# Mutating a minibinder against a Penicillium DUF1772 protein

The target is a DUF1772-domain-containing protein from Penicillium.

Target sequence: MNSYVLTQVVAISSSFWLSGEIFTYSWGAVPAVLVATPTSQHLAATQWAAFYHKGHSLGPPFAILGAGSFIWLAMKSHSLLYWGAAILNIGIVPWTLLFMLQTNSSIFEVANMKDSSETPVHDETQLAPLLNRWASLNTIRSFFPFAGGVLGLLAALR

Starting minibinder: NKDIEEAGEALQEAVEEAAEKIENGEDPEEELRKGLRKFKKAAKKARKSDSDDEIKELAALILGLILSIVALVAKAPDPDQVVRVAGEVFAE

Backbone model:
């Protein structure tokens, strides 16, 4: 397998892998964590934080790896499809910064209330709505690398 | 919500008109450019909201935009044209 075809395999595979990984946090991880919210919002928030750190550790590096691979393909093929694929893979970063930071901060605040056991829970913090909002925005985020992978496939199959 | 609805209608119209041009073997560029500009204008108005429900609706609208562009790329005889036009409109 020559380096061009290998790069196509790496770029396309990483895009769809990343999409599936991100999607599963919304449709697998958040529903599992929501089961805990009636029992302990602090526990549910710390569970969210645990898987968030895994996604935050892997998301941007995978996006850069996939985008870097697509940029190289774009330069070799002169195809805007590979440029579009690269932009979509990197797009998870600005999506997070523009639409998810406030929700992230709100959930982390609940997770970090270890000395707040005396704070009344009914005083305003409702974790379940925050988790559902996060899951919705994260579902949309997962479609960025999905769309990038589709563009990469369309370019490769032409 | 009115601005989100307007943006959704503009996107649907742009995609339908561009797709029709493609199916007829005609150049979709002008219809796509005009429709995406209309979408961008309506979406900018909608972005000023800070209501949680409206932010989710705006985010879904952006997802719709991305999927629509992918669909046009898959259909177009010159897919690079679709990506170029979209890039030019949103870089303005």
């Amino acid at each position: 397998m020559n380096s061009y075809v290998l790069t196509q395999v790496v770029a396309i595979s990483s895009s769809f892998w990343l999409s599936g990984e991100i999607f599963t946090y919304s449709w697998g991880a958040v529903p599992a964590v929501l089961v805990a919210t009636p029992t302990s919002q602090h526990l549910a928030a710390t569970q969210w934080a645990a898987f968030y750190h895994k996604g935050h550790s892997l998301g941007p590096p995978f996006a850069i790896l996939g985008a870097g691979s697509f940029i190289w393909l774009a330069m070799k093929s002169h195809s805007l499809l590979y440029w579009g694929a690269a932009i979509l893979n990197i797009g998870i970063v600005p999506w997070t910064l523009l639409f998810m930071l406030q929700t992230n901060s709100s959930i982390f605040e609940v997770a970090n209330m270890k000395d707040s056991s005396e704070t009344p829970v009914h005083d305003e913090t409702q974790l379940a709505p925050l988790l559902n909002r996060w899951a919705s925005l994260n579902t949309i985020r997962s479609f960025f690398p999905f769309a990038g992978g589709v563009l990469g496939l369309l370019a490769a199959l032409r | 919500n009115k601005d989100i609805e307007e943006a959704g209608e503009a996107l649907q119209e742009a995609v339908e008109e561009a797709a029709e041009k493609i199916e007829n073997g005609e150049d979709p560029e002008e219809e796509l450019r005009k429709g995406l500009r209309k979408f961008k204008k309506a979406a900018k108005k909608a972005r000023k909201s800070d209501s949680d429900d409206e932010i989710k609706e705006l985010a879904a609208l952006i997802l719709g935009l991305i999927l629509s562009i992918v669909a046009l790329v898959a259909k177009a005889p010159d897919p690079d044209q679709v990506v170029r036009v979209a890039g030019e409109v949103f870089a303005e």

Every structure and outcome here is computed: a prediction, not an assay, decides how each mutant ranks.

## Asp52→Lys

This mutation reverses a charge in a binder loop. The starting design, our incumbent, has no reliable placement on the target, so Asp52 has no known partners.

What Asp52→Lys does, basically, is reduce predicted binding. The mutant cannot be placed reliably either, leaving no contacts to explain the loss. Asp52 stays.

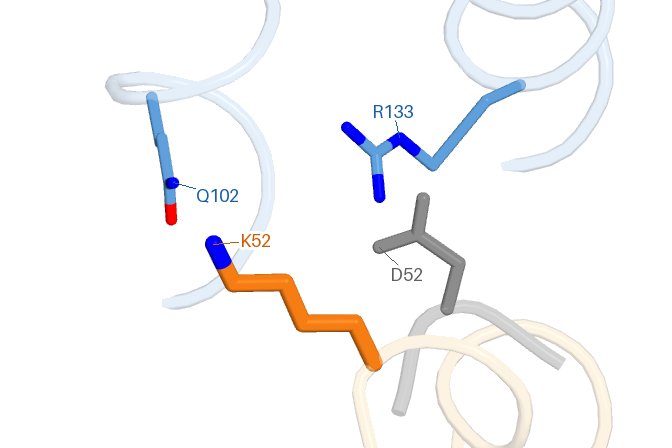
Asp52→Lys, with the old side chain in gray, the new one in orange and the target's Gln102 and Arg133 in blue. Only one of the repeated predictions is pictured each time, with dashes for its possible hydrogen bonds; only those that persist from model to model count as bonds in the text.

## Glu13→Asp

In the binder's first helix, Glu13→Asp shortens a side chain by one carbon and keeps its charge. No contacts can be assigned to Glu13.

Binding is expected to stay about level with the incumbent. The pose remains uncertain, and so mild a change probably alters little that the target encounters. It is not carried forward.

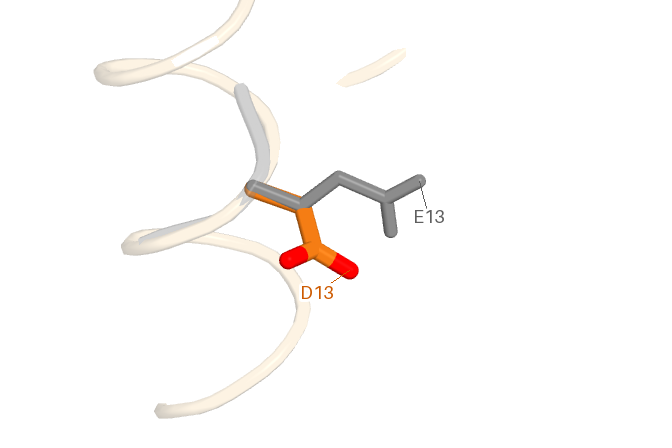
Glu13→Asp, with no target residue near enough to draw.

## Val73→Leu

Val73→Leu lengthens a hydrophobic side chain late in the binder's third helix. What the valine touches is unresolved.

In the modelled complex, the mutant binds less favorably than the incumbent. It has no trustworthy pose from which to read a cause, and Val73 is retained.

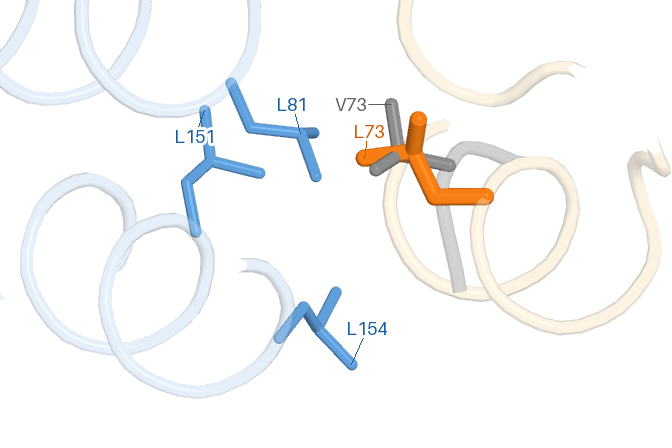
Val73→Leu beside the target's Leu81, Leu151 and Leu154.

## Ala59→Tyr and Pro77→Trp

Two aromatics enter the binder together, Ala59→Tyr in helix 3 and Pro77→Trp in the loop after it. Neither original residue has established contacts.

The pair is expected to lower affinity and is set aside. The binder still finds no definite position, and the loss cannot be pinned on either mutation.

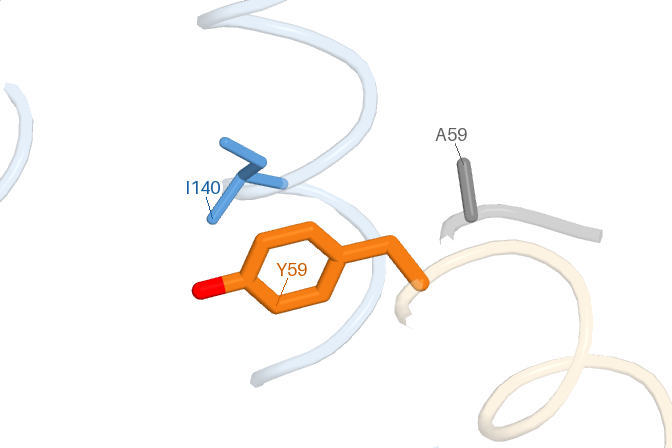
Ala59→Tyr near the target's Ile140, with the old binder overlaid on the new pose.

## Ala59→Gly

Ala59→Gly removes a methyl group from helix 3, at a binder position whose partners are so far uncertain.

This mutant is a keeper: it is predicted to bind better and becomes the incumbent. The binder now takes a well-defined pose, with Gly59 just grazing the target's Trp95 and Ile140. Glycine usually destabilizes a helix, so the likely compensation is fit: without the methyl, helix 3 may lie closer to these bulky target residues.

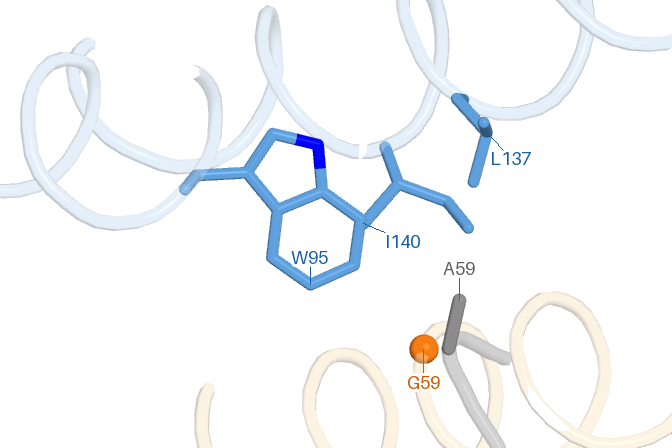
Ala59→Gly with the target's Trp95, Leu137 and Ile140.

## Ile66→Tyr

Two turns along helix 3, the binder's Ile66 rests against the target's Leu88 and Phe144. Ile66→Tyr gives it an aromatic ring tipped with a hydroxyl.

The effect is weaker predicted binding, so Ile66 stays. The pose becomes uncertain again, suggesting that this hydrophobic patch accommodates a compact aliphatic group more easily than a long, partly polar one.

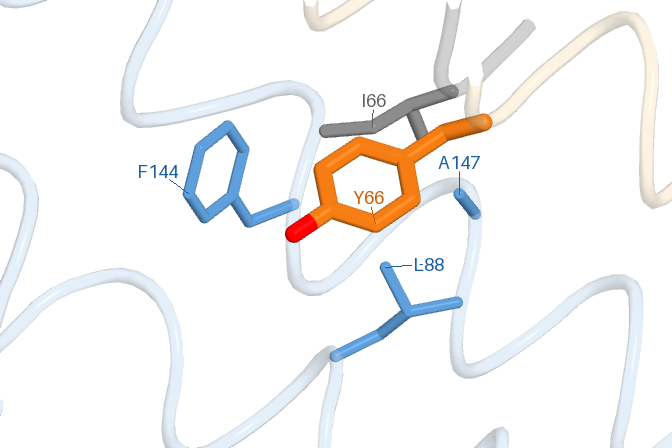
Ile66→Tyr among the target's Leu88, Phe144 and Ala147.

## Lys56→Val

Near the start of helix 3, the binder's Lys56 lies against the target's Arg133. Lys56→Val trades a long, positive side chain for a short, nonpolar one.

Binding is expected to increase greatly, and this mutant, carrying Gly59 and Val56, becomes the incumbent. Val56 keeps the Arg133 contact and adds the target's Ser136 and Leu137, although a hydrogen bond from the backbone of binder Asp52 to Arg133 disappears. Valine plausibly helps twice, by improving the packing and by removing a positive charge from beside an arginine.

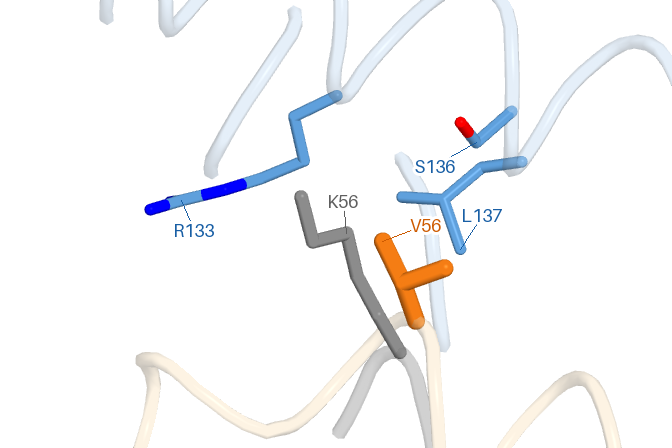
Lys56→Val next to the target's Arg133, Ser136 and Leu137.

## Ile62→Tyr and Val73→Ala

One helix 3 side chain grows with Ile62→Tyr while another shrinks with Val73→Ala. In the incumbent, Ile62 meets the target's Trp95, and Val73 meets its Leu81 and Leu151.

In the computed complex, the mutant binds about as favorably as the incumbent, which keeps its place. Tyr62 leans on the target's Phe99 instead, Ala73 only skims Leu81, Leu151 and Leu154, and the binder's Ala74 gains contact with Leu154. Gains and losses may cancel, though the pair cannot show whether either mutation is neutral alone.

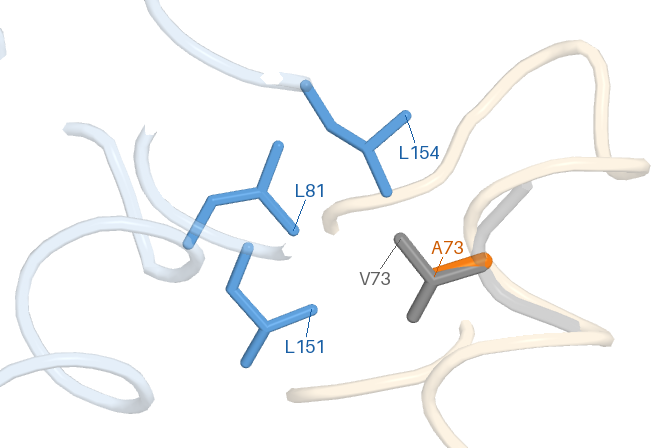
Val73→Ala with the target's Leu81, Leu151 and Leu154.

## Gly59→Ala and Leu63→Pro

Gly59→Ala restores the methyl where the binder brushes the target's Trp95, Phe99 and Ile140. One turn away, Leu63→Pro replaces a residue that sits against the target's Ile140 and Phe143.

Together they are expected to lower affinity sharply, and both are discarded. No dependable pose survives. Either could contribute: alanine has already ranked below glycine here, while proline removes leucine's reach and lacks the backbone NH that a helix needs for its hydrogen bonding.

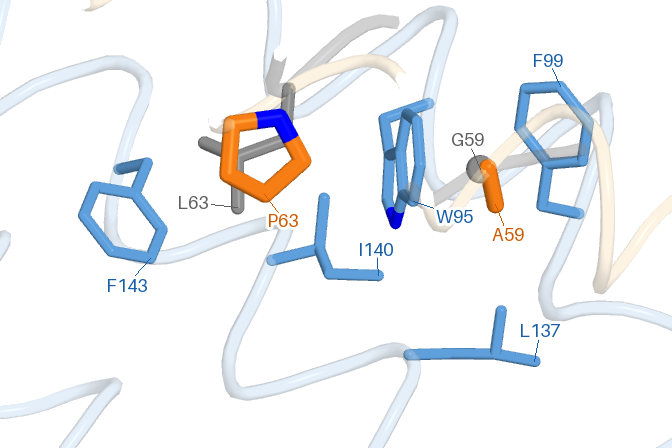
Gly59→Ala and Leu63→Pro with the target's Trp95, Phe99, Leu137, Ile140 and Phe143.

## Asp80→Met

In helix 4, the binder's Asp80 hydrogen-bonds to the backbone of the target's Leu80 and Leu81, rests against that Leu80, and forms a salt bridge with the target's Arg158. Asp80→Met substitutes a flexible, uncharged chain.

This one is dropped, with far worse predicted binding. The binder loses its defined position. Methionine cannot stand in for a carboxylate as a partner for backbone NH groups, which suggests that Asp80 is a polar anchor.

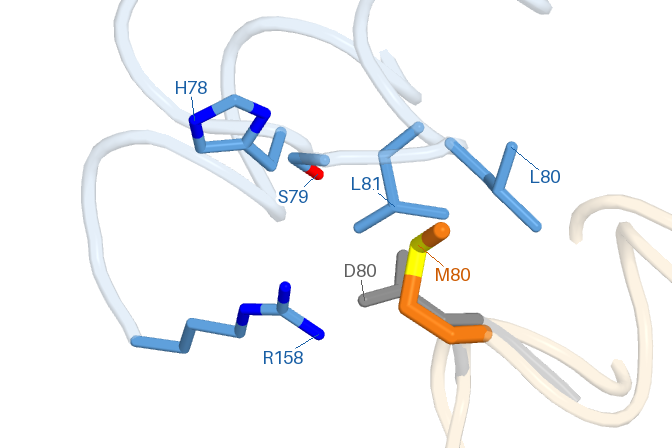
Asp80→Met, overlaid on the earlier design's pose, with the target's His78, Ser79, Leu80, Leu81 and Arg158.

## Ala43→Phe and Ala60→Asn

Ala43→Phe enlarges a helix 2 residue that has no consistent contact with the target. Ala60→Asn adds an amide in helix 3, where the alanine lightly meets the target's Ile140.

What the pair does is boost predicted binding, so both join Val56 and Gly59 in the incumbent. Phe43 just reaches the target's Phe99, Asn60 still only grazes Ile140, and the binder's Leu58 loses its contact with Phe99. These small shifts do not explain the gain, and neither mutation can be credited alone.

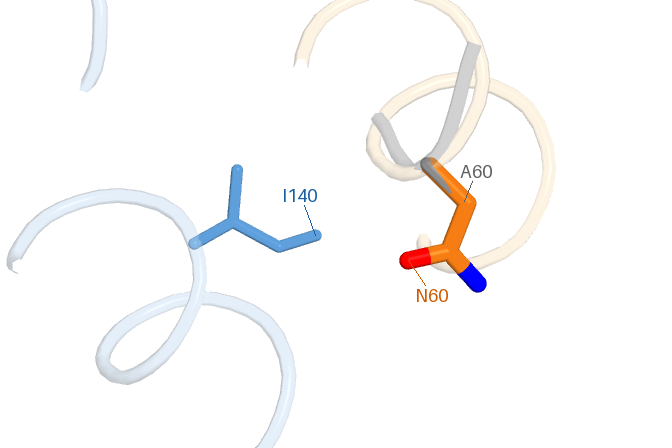
Ala60→Asn beside the target's Ile140.

## Gly59→Met

The binder's Gly59 makes only glancing contact with the target's Trp95, Phe99 and Ile140. Gly59→Met places a long hydrophobic side chain there.

Binding is expected to fall far below the incumbent's, and glycine stays. Met59 does pack against the target's Trp95, Phe99 and Leu137, while binder Ile62 gains Phe99 and binder Asp80 gains a hydrogen bond to the target's Ser79. But the binder's Asp53 loses its salt bridge to the target's Arg133, Ile55 loses contact with that arginine, and Val56 leaves the target's Ser136.

Methionine seems to act as a wedge, lifting the start of helix 3. New contacts at one position can cost more elsewhere than they bring.

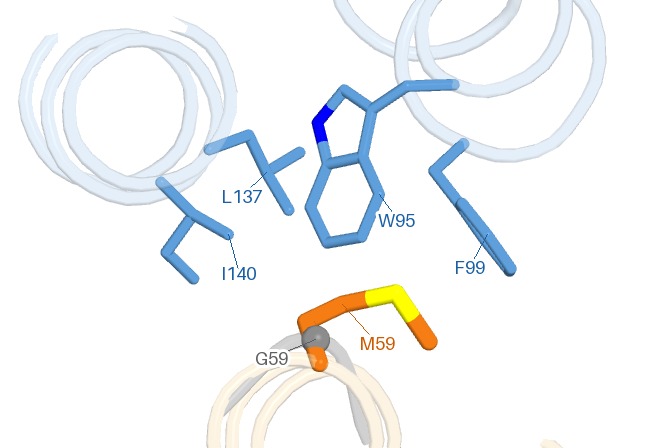
Gly59→Met among the target's Trp95, Phe99, Leu137 and Ile140.

## Asp80→Tyr

In this incumbent, binder Asp80 still touches the target's Leu80 and bonds to the backbone of Leu80 and Leu81, though without the Arg158 salt bridge. Asp80→Tyr exchanges its carboxylate for a phenol.

The mutation is expected to lower affinity and is not kept. Tyr80 lies against the target's Ser79, Leu80 and Leu81 but makes neither hydrogen bond. Binder Asp53 also loses the target's Arg133, and binder Val73 loses Leu81. Packing appears to be a poor substitute for the backbone bonds.

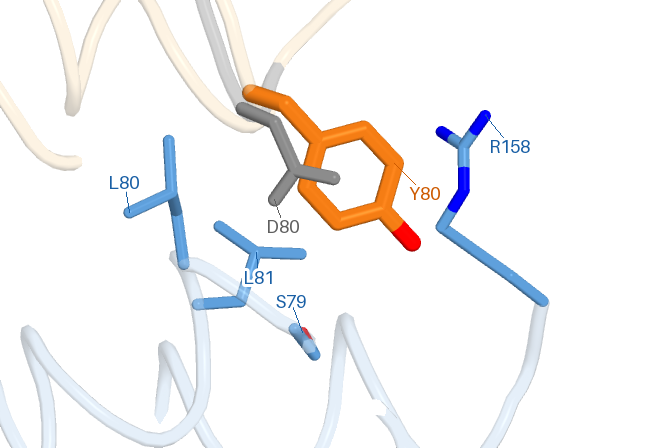
Asp80→Tyr with the target's Ser79, Leu80, Leu81 and Arg158.

## Val73→Tyr and Ala76→Tyr

Val73→Tyr changes the binder residue that contacts the target's Leu81 and Leu151. Ala76→Tyr alters the following loop, where alanine brushes the target's Arg158.

The mutant is dropped, as it is predicted to bind far worse. Its placement is unresolved. Crowding among the target's leucines would fit the earlier Val73→Leu result, but that comparison lacked reliable poses, and Tyr76 may be responsible too.

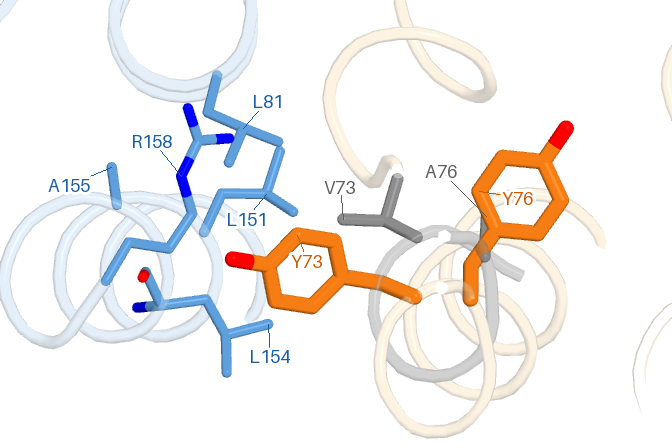
Val73→Tyr and Ala76→Tyr with the target's Leu81, Leu151, Leu154, Ala155 and Arg158.

## Ile55→Phe and Val56→Glu

Ile55→Phe and Val56→Glu change neighbors at the start of helix 3. Ile55 sits against the target's Phe99, Arg133 and Leu137, and Val56 against its Ser136 and Leu137.

The pair reduces predicted binding, so the incumbent stands. Phe55 only skims the target's Leu98, Phe99, Arg133 and Leu137. Glu56 contacts Arg133 and Ser136 but gives up Leu137, and no salt bridge appears despite the opposite charges. Looser packing around Leu137 is a plausible cause, with either mutation potentially to blame.

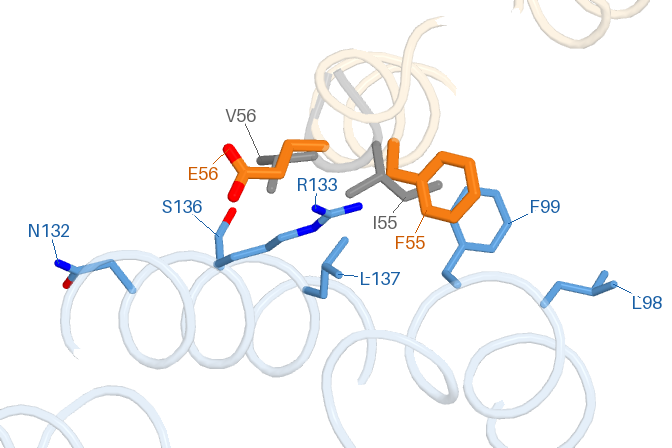
Ile55→Phe and Val56→Glu with the target's Leu98, Phe99, Asn132, Arg133, Ser136 and Leu137.

## Leu63→Tyr and Asp80→Gln

Leu63→Tyr alters the helix 3 partner of the target's Ile140 and Phe143. Asp80→Gln puts a longer, neutral amide where helix 4 bonds to the backbone of the target's Leu80 and Leu81.

Binding is expected to decrease steeply, and neither mutation is kept. Tyr63 retains only Phe143, and Gln80 only the hydrogen bond to Leu80. The binder's Asp53 and Ile55 also lose the target's Arg133, and its Val70 loses the target's Ala147. Such scattered losses suggest that the whole binder sits less snugly, though the two mutations' roles cannot be separated.

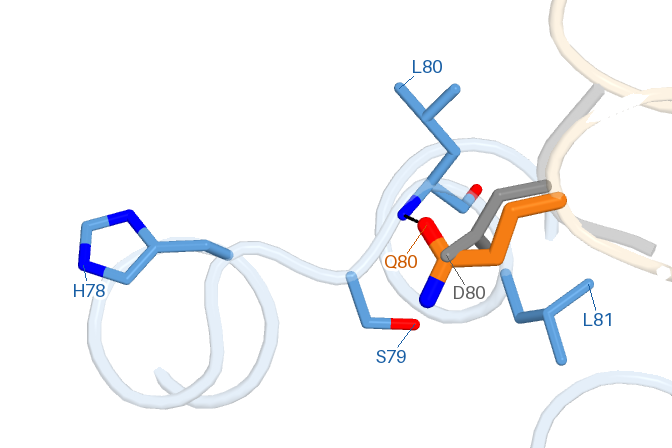
Asp80→Gln beside the target's His78, Ser79, Leu80 and Leu81.

## Ala43→Phe, Lys56→Val, Ala59→Gly and Ala60→Asn together

The best-ranked design of the series carries these four mutations. It is predicted to bind far better than the start, with a confidently modelled interface.

Final sequence: NKDIEEAGEALQEAVEEAAEKIENGEDPEEELRKGLRKFKKAFKKARKSDSDDEIVELGNLILGLILSIVALVAKAPDPDQVVRVAGEVFAE

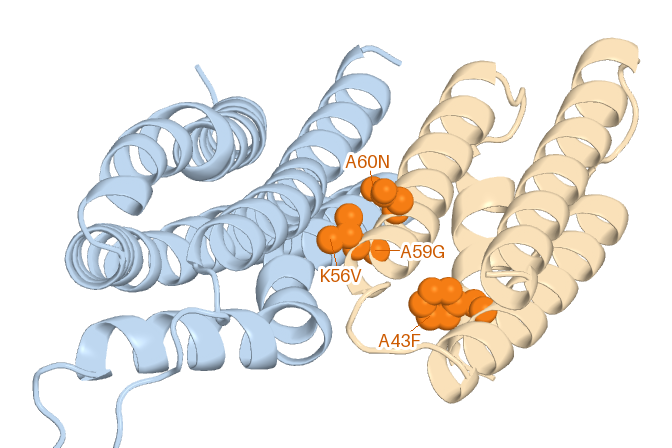
The whole final complex, with the target in pale blue, the binder in pale orange and the side chains that differ from the start as orange spheres.

## What this target wants from a binder

The predictions favor a helix that lays aliphatic side chains along the target's hydrophobic face. The binder's Ile55 and Val56 cover the target's Leu137, Ile62 meets Trp95, and Leu63 meets Ile140 and Phe143. Farther along, the binder's Ile66 lies on the target's Leu88 and Phe144, Val70 on Ala147 and Val150, and Val73 on Leu81 and Leu151. The clearest preferences are valine over lysine at binder position 56 and glycine at 59, where even a methyl seems to get in the way. Phe43 and Asn60 are supported only as a pair.

Polar contacts flank this stripe. At one end, binder Asp52 hydrogen-bonds to the target's Gln102, and Asp53 pairs with its Arg133. At the other, binder Asp80 holds the target's backbone at Leu80 and Leu81, while the binder's Pro79, Val83 and Arg84 pack around those leucines.

The predictions disfavor replacing Asp80 with a side chain that gives up those hydrogen bonds, filling the space at 59, or putting tyrosine at 66. More tentatively, they argue against proline or tyrosine at 63, larger residues at 73, and Phe55 combined with Glu56. Overall, they favor compact side chains and a close-lying helix, held by aspartates at both ends.